The binder covers a patch of strands, loops and helices on immunity protein 26 of a Curtobacterium polymorphic toxin system. This surface mixes aromatic, polar and charged side chains, and the 67-residue minibinder meets it mainly with its fourth strand and its helix.

Target sequence: MSPKRTIFDVTEGDVFCVPLSDGTAYVGQVVDAGRHVLFVVVFDHPVDVPVRAAEALRALQHDPLVASLTFDARFSPGMWEIVTNAPADRRRFLPARTWGFPETGGVRITNFDGSRTRFATAEEAATIPLKTTRSPMLIEDFLLMHAGIGPYNPALEEARYVPVPSSAELFDE

Starting binder sequence: MKKIVETKNGLKVELTKKSDGISIVIIDGKQILMNFLVNDPHIDFEQGMDLAKEHAKEDIGIDIEYL

A model of the two together, with the target as the first chain:
Amino acid sequence: MSPKRTIFDVTEGDVFCVPLSDGTAYVGQVVDAGRHVLFVVVFDHPVDVPVRAAEALRALQHDPLVASLTFDARFSPGMWEIVTNAPADRRRFLPARTWGFPETGGVRITNFDGSRTRFATAEEAATIPLKTTRSPMLIEDFLLMHAGIGPYNPALEEARYVPVPSSAELFDE
Amino acid sequence: MKKIVETKNGLKVELTKKSDGISIVIIDGKQILMNFLVNDPHIDFEQGMDLAKEHAKEDIGIDIEYL
Repeated sequence: MSPKRTIFDVTEGDVFCVPLSDGTAYVGQVVDAGRHVLFVVVFDHPVDVPVRAAEALRALQHDPLVASLTFDARFSPGMWEIVTNAPADRRRFLPARTWGFPETGGVRITNFDGSRTRFATAEEAATIPLKTTRSPMLIEDFLLMHAGIGPYNPALEEARYVPVPSSAELFDE
Repeated sequence: MKKIVETKNGLKVELTKKSDGISIVIIDGKQILMNFLVNDPHIDFEQGMDLAKEHAKEDIGIDIEYL
């Protein structure tokens, strides 16, 4: 995915909406804005369109529904509209990730920014996923299914937030 | 469908296209340096290689150069 943006950048803390076809939207926040990949959290609290900043900020207080790396492809054309900016809870949401295989030298775990790596514990190897980037379309399809608007597809459940210890927690940061 | 790309600096990038995306493994000889997933059914091998270059630089500090 090669973004073509020259005049609009997504930044940490940006609060955005993901519109559904029924006149509502889910609200998300950019927790980390990398050069080509964003980490976003979408909260389980739909609001009516048009989304006002105060309503978006209240949505952030609800349970996470999706927490994922994704591409900025929906931001550039304005499909995921940014409505405000607020401090993001990086320590809570940014994940560590596992990699490697038991049979080829063991499973390792790396903190979010890649500065620290160690062997994973058995529990970490079982519960902390490997680095996964999801298309914005996959996230939208999951949200439509979750809202009862889109067709049921159990494969989309892979996008659902699963609470696991964060990078900061696993690496005492 | 699988593609193996050899780099100028002797690494192999193994890309496995699946219906829901691409699995990517970066290999130095017999040692895996990293692996990750891209869940995007429309991603192709060129886009996967671009992400492999970015992730290798960001996560393990390695520049990947095509032959």

Every structure and every effect on binding described here comes from computation, not from experiment. Each mutant is made from, and compared with, the best design so far, called the parent.

## Mutant 1: Phe36

Q: With alanine in place of Phe36, how well does this binder bind?

A: Probably less well than before. Binder Phe36, on the fourth strand, rests against target Lys131. Alanine still touches that lysine, but a methyl group presumably covers much less of it than a ring does. The parent keeps phenylalanine.

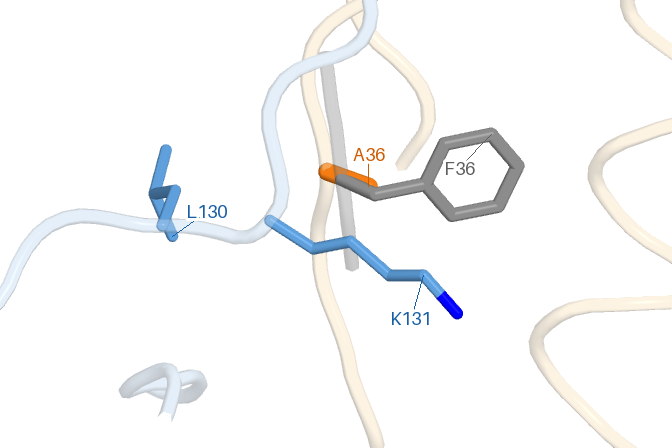
Alanine (orange) in place of binder Phe36 (gray), with target Leu130 and Lys131 (blue). Dashes in these pictures mark polar contacts in a single prediction; the text goes by what most predictions agree on, which may be fewer bonds.

## Mutant 2: Asn35 and Leu51

Q: How does a binder with phenylalanine in place of Asn35 and methionine in place of Leu51 stack up against the parent?

A: Far behind it in predicted binding. In the parent, strand residue Asn35 lies against target Trp99 and Phe101 and hydrogen-bonds to the backbone of target Gly100, while helix residue Leu51 meets target Phe71. The mutant cannot be placed reliably on the target. Either swap could be responsible, and both are dropped.

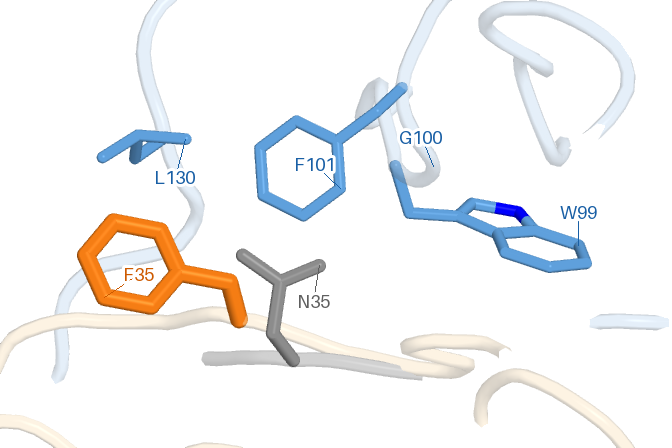
Phenylalanine in place of binder Asn35, with target Trp99, Gly100, Phe101 and Leu130.

## Mutant 3: Leu33

Q: Should proline in place of binder Leu33 count as a gain-of-binding swap?

A: No, it is predicted to lose binding. Leucine only grazes target Trp99, whereas proline makes a backbone hydrogen bond with target Gly100 and touches Phe101 and Thr104. Neighbouring binder Ile32 shifts from target Phe101 to Trp99, Gly100 and Gly105. The added contacts do not explain the loss, though proline may distort the fourth strand. Leucine stays.

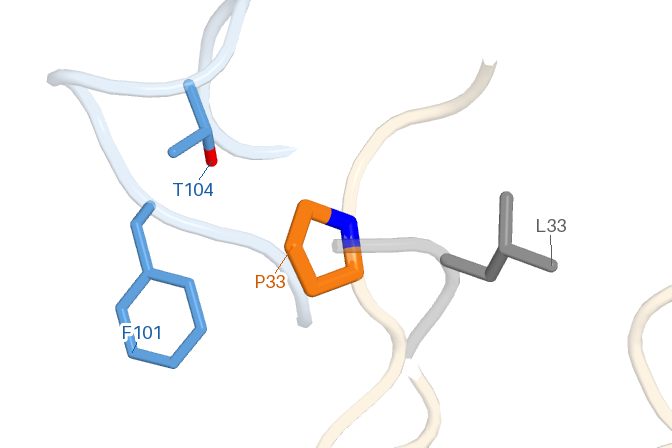
Proline in place of binder Leu33, with target Phe101 and Thr104 and the parent overlaid on the new pose.

## Mutant 4: Val38

Q: Evaluate glutamine in place of binder Val38: better binder, worse binder, or equivalent?

A: A far worse binder, by prediction. The parent's valine contacts target Phe71, and the mutant finds no dependable binding position. Valine is compact, nonpolar and well suited to strands, so a longer, polar side chain may fit poorly in this part of the fourth strand. The swap is discarded.

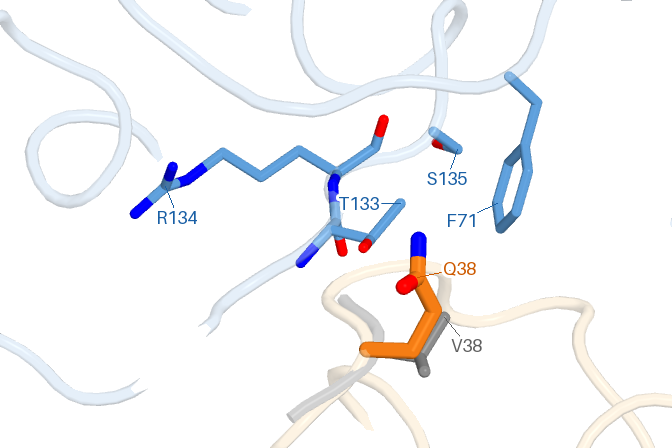
Glutamine in place of binder Val38, overlaid on the parent's pose, with target Phe71, Thr133, Arg134 and Ser135.

## Mutant 5: Ile32

Q: How well does the binder bind with proline in place of its Ile32?

A: Probably about as well as before. Isoleucine, on the fourth strand, touches target Phe101 and Thr104. Proline keeps only the Phe101 contact, and binder Val25 now reaches that ring too, perhaps making up the difference. The parent is unchanged.

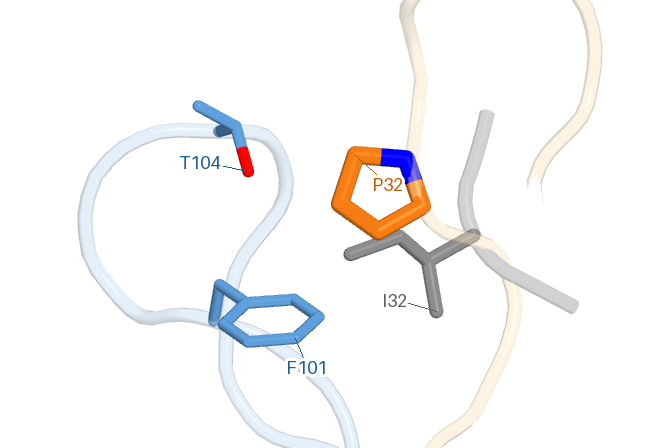
Proline in place of binder Ile32, with target Phe101 and Thr104.

## Mutant 6: Asp59

Q: Where does alanine in place of binder Asp59 stand against the parent on binding?

A: Far behind, as modelled. From the binder's helix, aspartate forms salt bridges with target Arg97 and Lys131. Alanine has no charge to offer them, which may be why no convincing complex emerges. Aspartate is retained.

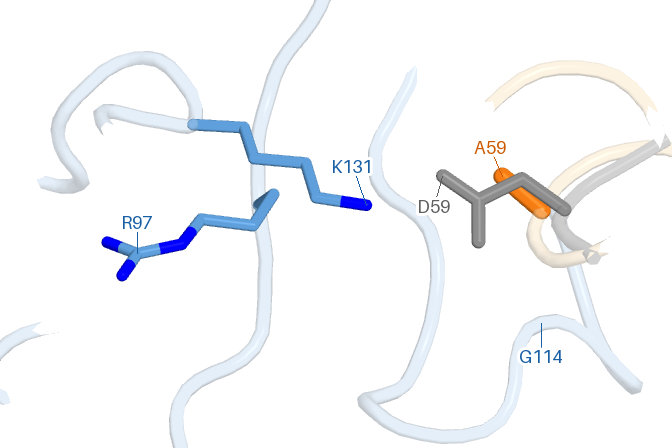
Alanine in place of binder Asp59, with target Arg97, Gly114 and Lys131.

## Mutant 7: Asn35

Q: Is leucine in place of binder Asn35 a gain-of-binding swap?

A: No, a large loss is predicted, and it is dropped. Leucine is close to asparagine in size but cannot make its side-chain hydrogen bond to the backbone of target Gly100. The mutant's placement is uncertain, suggesting that nonpolar contact with target Trp99 and Phe101 is not enough here.

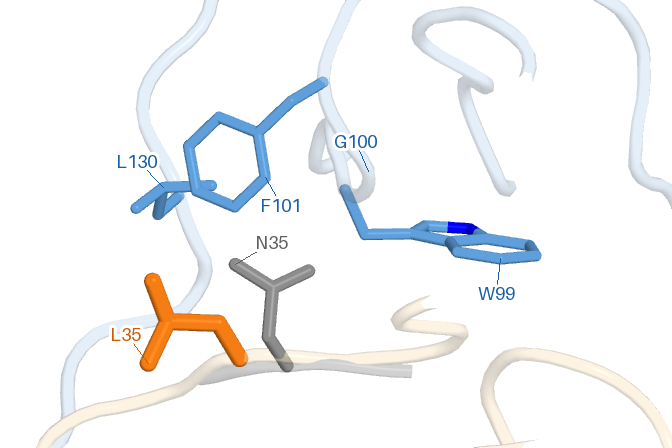
Leucine in place of binder Asn35, with target Trp99, Gly100, Phe101 and Leu130.

## Mutant 8: Asn35

Q: Does tyrosine in place of Asn35 make the binder better, worse, or equivalent?

A: Much worse, the prediction says, with no trustworthy bound structure. Tyrosine can hydrogen-bond, but its hydroxyl sits at the far end of a bulky ring. It probably cannot reproduce the short amide's fit beside target Trp99, Gly100 and Phe101. Asparagine stays.

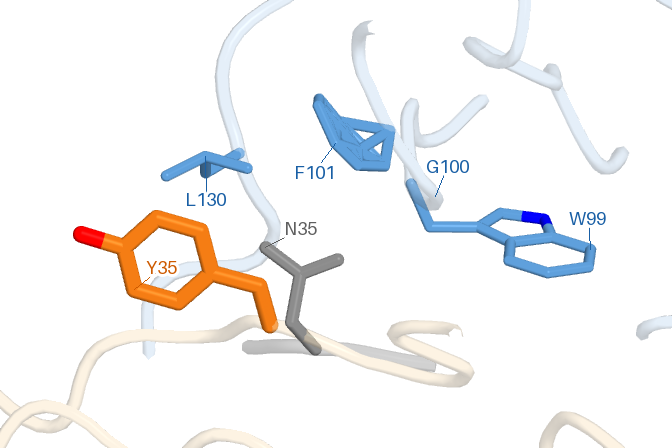
Tyrosine in place of binder Asn35, with target Trp99, Gly100, Phe101 and Leu130.

## Mutant 9: His55

Q: With tryptophan in place of His55, how well does this binder bind?

A: Probably less well than before. Histidine, on the binder's helix, leans against target Lys131, while tryptophan contacts target Val37 instead. The larger, greasier ring may be a poorer match for this partly polar site. The parent keeps histidine.

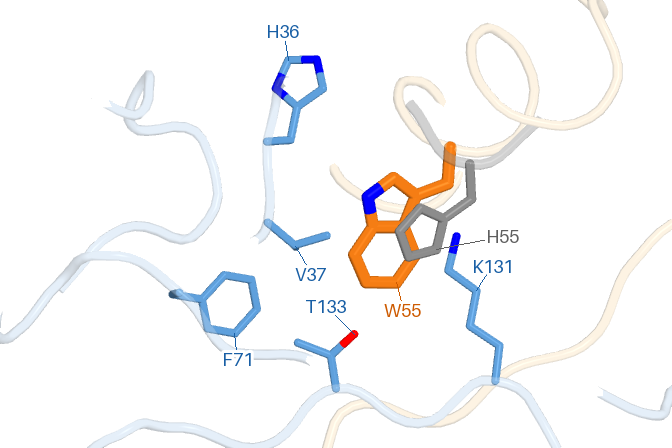
Tryptophan in place of binder His55, with target His36, Val37, Phe71, Lys131 and Thr133.

## Mutant 10: Asp59

Q: How does asparagine in place of binder Asp59 compare with the parent?

A: It falls far behind in computed binding and is set aside. Asparagine preserves aspartate's shape and can still hydrogen-bond, yet the mutant has no well-defined position on the target. This points to the negative charge, paired with target Arg97 and Lys131, as the feature that matters.

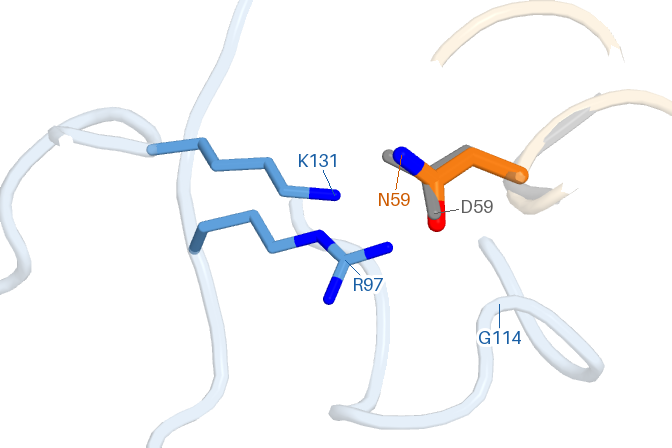
Asparagine in place of binder Asp59, overlaid on the parent's pose, with target Arg97, Gly114 and Lys131.

## Mutant 11: Ile32

Q: Does the binder gain binding with lysine in place of its Ile32?

A: No, it is expected to lose binding. Lysine keeps the contact with target Phe101 but not Thr104, and binder Asn35 picks up target Leu130. Proline also gave up the threonine, at no clear cost, so the likelier problem is a charge beside the aromatic ring. Isoleucine remains.

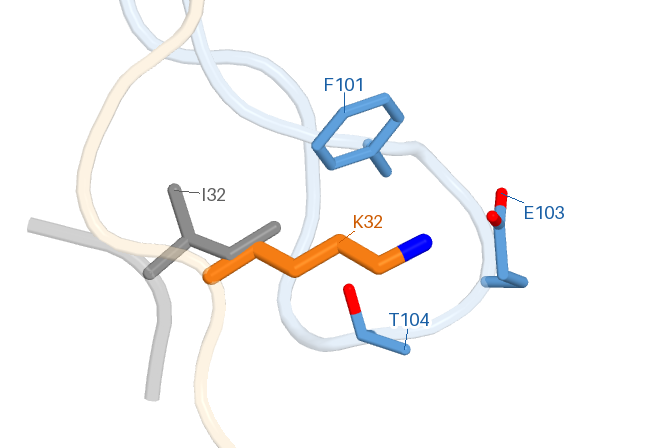
Lysine in place of binder Ile32, with target Phe101, Glu103 and Thr104.

## Mutant 12: Leu37 and Gln47

Q: Evaluate a binder with proline in place of Leu37 and leucine in place of Gln47: better, worse, or equivalent?

A: Far worse by prediction, and neither swap is kept. The parent's Leu37 touches target Leu130 and Thr132 and pairs its backbone with target Lys131 and Thr133. Binder Gln47, on the helix, has no consistent target contact. The mutant yields no reliable complex. Proline lacks the backbone NH used in strand pairing, making it the likelier cause, but the swaps are not tested separately.

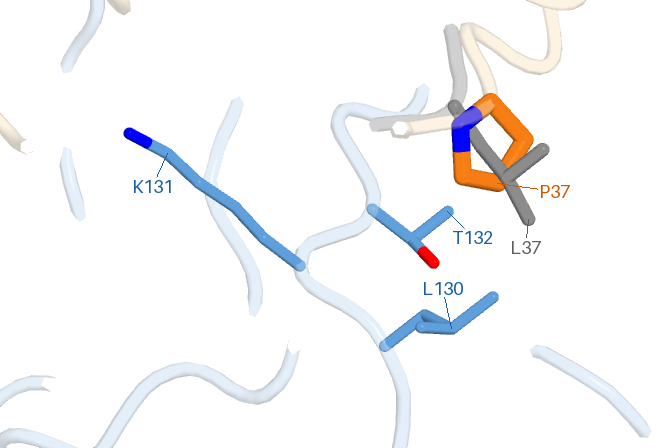
Proline in place of binder Leu37, with target Leu130, Lys131 and Thr132.

## Mutant 13: Asp59

Q: How well does the binder bind with glutamine in place of its Asp59?

A: Probably far less well than before. Glutamine reaches farther than aspartate but cannot form salt bridges with target Arg97 and Lys131, and the bound arrangement is again uncertain. Extra length apparently does not replace charge, so aspartate stays.

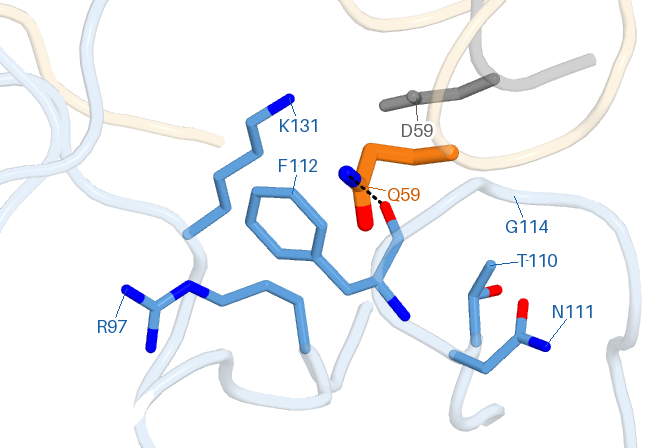
Glutamine in place of binder Asp59, with target residues including Arg97, Phe112 and Lys131.

## Mutant 14: Asn39

Q: How does glutamine in place of binder Asn39 stack up against the parent?

A: Far ahead in predicted binding, and this mutant becomes the parent. Asparagine, on the fourth strand, pairs its backbone with target Thr133 and Ser135, lies against Arg134 and hydrogen-bonds to Glu158. Glutamine keeps all of this, adding a hydrogen bond to target Arg134 and contact with Thr132. Its extra methylene seems to give the amide a more useful reach, outweighing any repulsion as binder Asp20 comes near target Glu158.

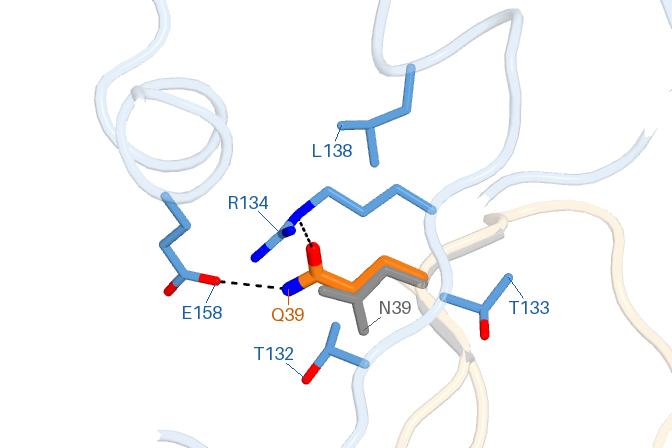
Glutamine in place of binder Asn39, with target Thr132, Thr133, Arg134, Leu138 and Glu158.

## Mutant 15: Leu37 and Asp63

Q: Should a binder with phenylalanine in place of Leu37 and glutamate in place of Asp63 be considered a gain-of-binding mutant?

A: Yes, it gains binding in the model, and both swaps carry forward. Phenylalanine preserves the backbone pairing with target Lys131 and Thr133 and the contact with Thr132, but leaves Leu130. Binder Gln39 trades target Thr132 for Leu138. Binder position 63, in a loop, has no lasting target contact before or after. The ring may adjust how the strand sits, though neither swap can be credited alone.

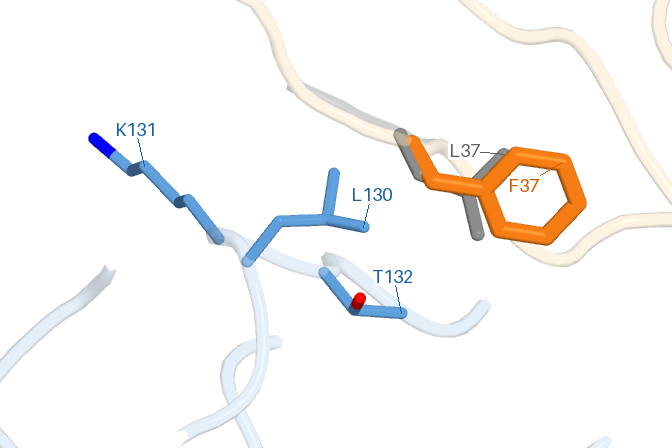
Phenylalanine in place of binder Leu37, with target Leu130, Lys131 and Thr132.

## Mutant 16: Met49

Q: With glutamate in place of Met49, is the binder better, worse, or equivalent?

A: About equivalent, as computed. Neither side chain at this helix position engages the target consistently, which probably explains why the added charge matters little. The parent keeps methionine.

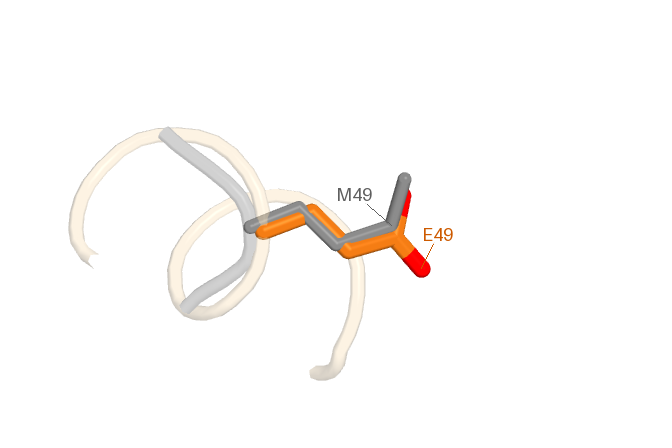
Glutamate in place of binder Met49, with no target residue close enough to draw.

## Mutant 17: Lys57

Q: With alanine in place of Lys57, how well does this binder bind?

A: Probably better than before, and the swap is kept. Lysine, on the helix, only brushes target Arg35, and alanine only brushes target His36. Elsewhere, binder His55 leaves target Lys131 to rest against Val37 and Thr133, hydrogen-bonding to the latter, while binder Val38 loses contact with target Phe71. Removing a positive charge near the arginine may let the helix settle more favorably.

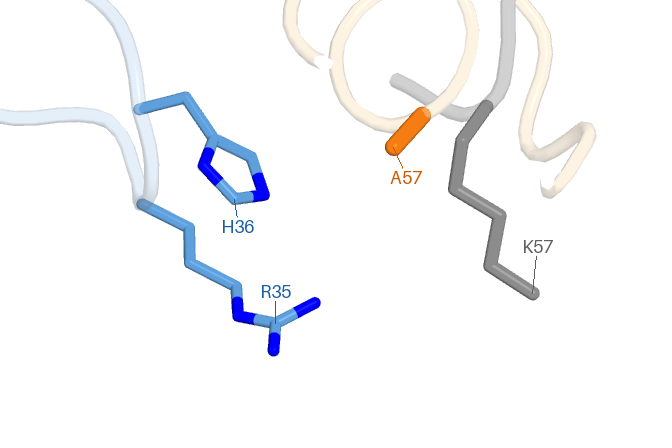
Alanine in place of binder Lys57, with target Arg35 and His36.

## What this target wants

The best design has glutamine in place of Asn39, phenylalanine in place of Leu37, glutamate in place of Asp63 and alanine in place of Lys57. It is predicted to bind far better than the start, and its interface is modelled with confidence.

Final binder sequence: MKKIVETKNGLKVELTKKSDGISIVIIDGKQILMNFFVQDPHIDFEQGMDLAKEHAAEDIGIEIEYL

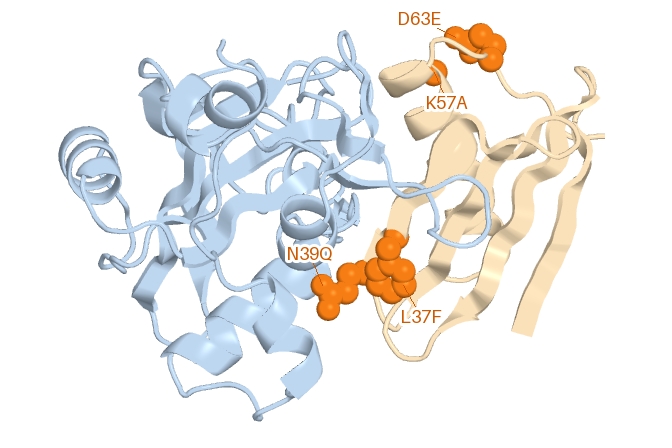
The whole final complex, with the target pale blue, the binder pale orange and side chains that differ from the start as orange spheres.

The predictions favor a binder strand that pairs with the backbone of target Lys131, Thr133 and Ser135 through binder positions 37 and 39. Glutamine suits 39, where in the final design it touches target Leu138 and hydrogen-bonds to Arg134 and the Ala155 backbone. Along the same strand, they favor phenylalanine at 36, a large nonpolar residue at 37 and valine at 38. The valine may matter more for strand shape than for touching target Phe71, since the best design lacks that contact.

Beside target Trp99, Gly100 and Phe101, the models prefer a short amide at binder position 35 and a nonpolar residue at 32. On the binder's helix, they favor a negative charge at 59 for target Arg97 and Lys131, histidine at 55, and alanine over lysine at 57. Binder Leu51 rests on target Phe71, while binder Glu54 and Glu58 meet the target loop around His36.

The binder changes to avoid, by these predictions, are neutralizing 59, putting leucine or an aromatic ring at 35, shrinking 36, and introducing glutamine at 38, lysine at 32 or tryptophan at 55. Proline is tolerated at 32, unfavorable at 33 and suspect at 37, where the backbone itself is part of the interface.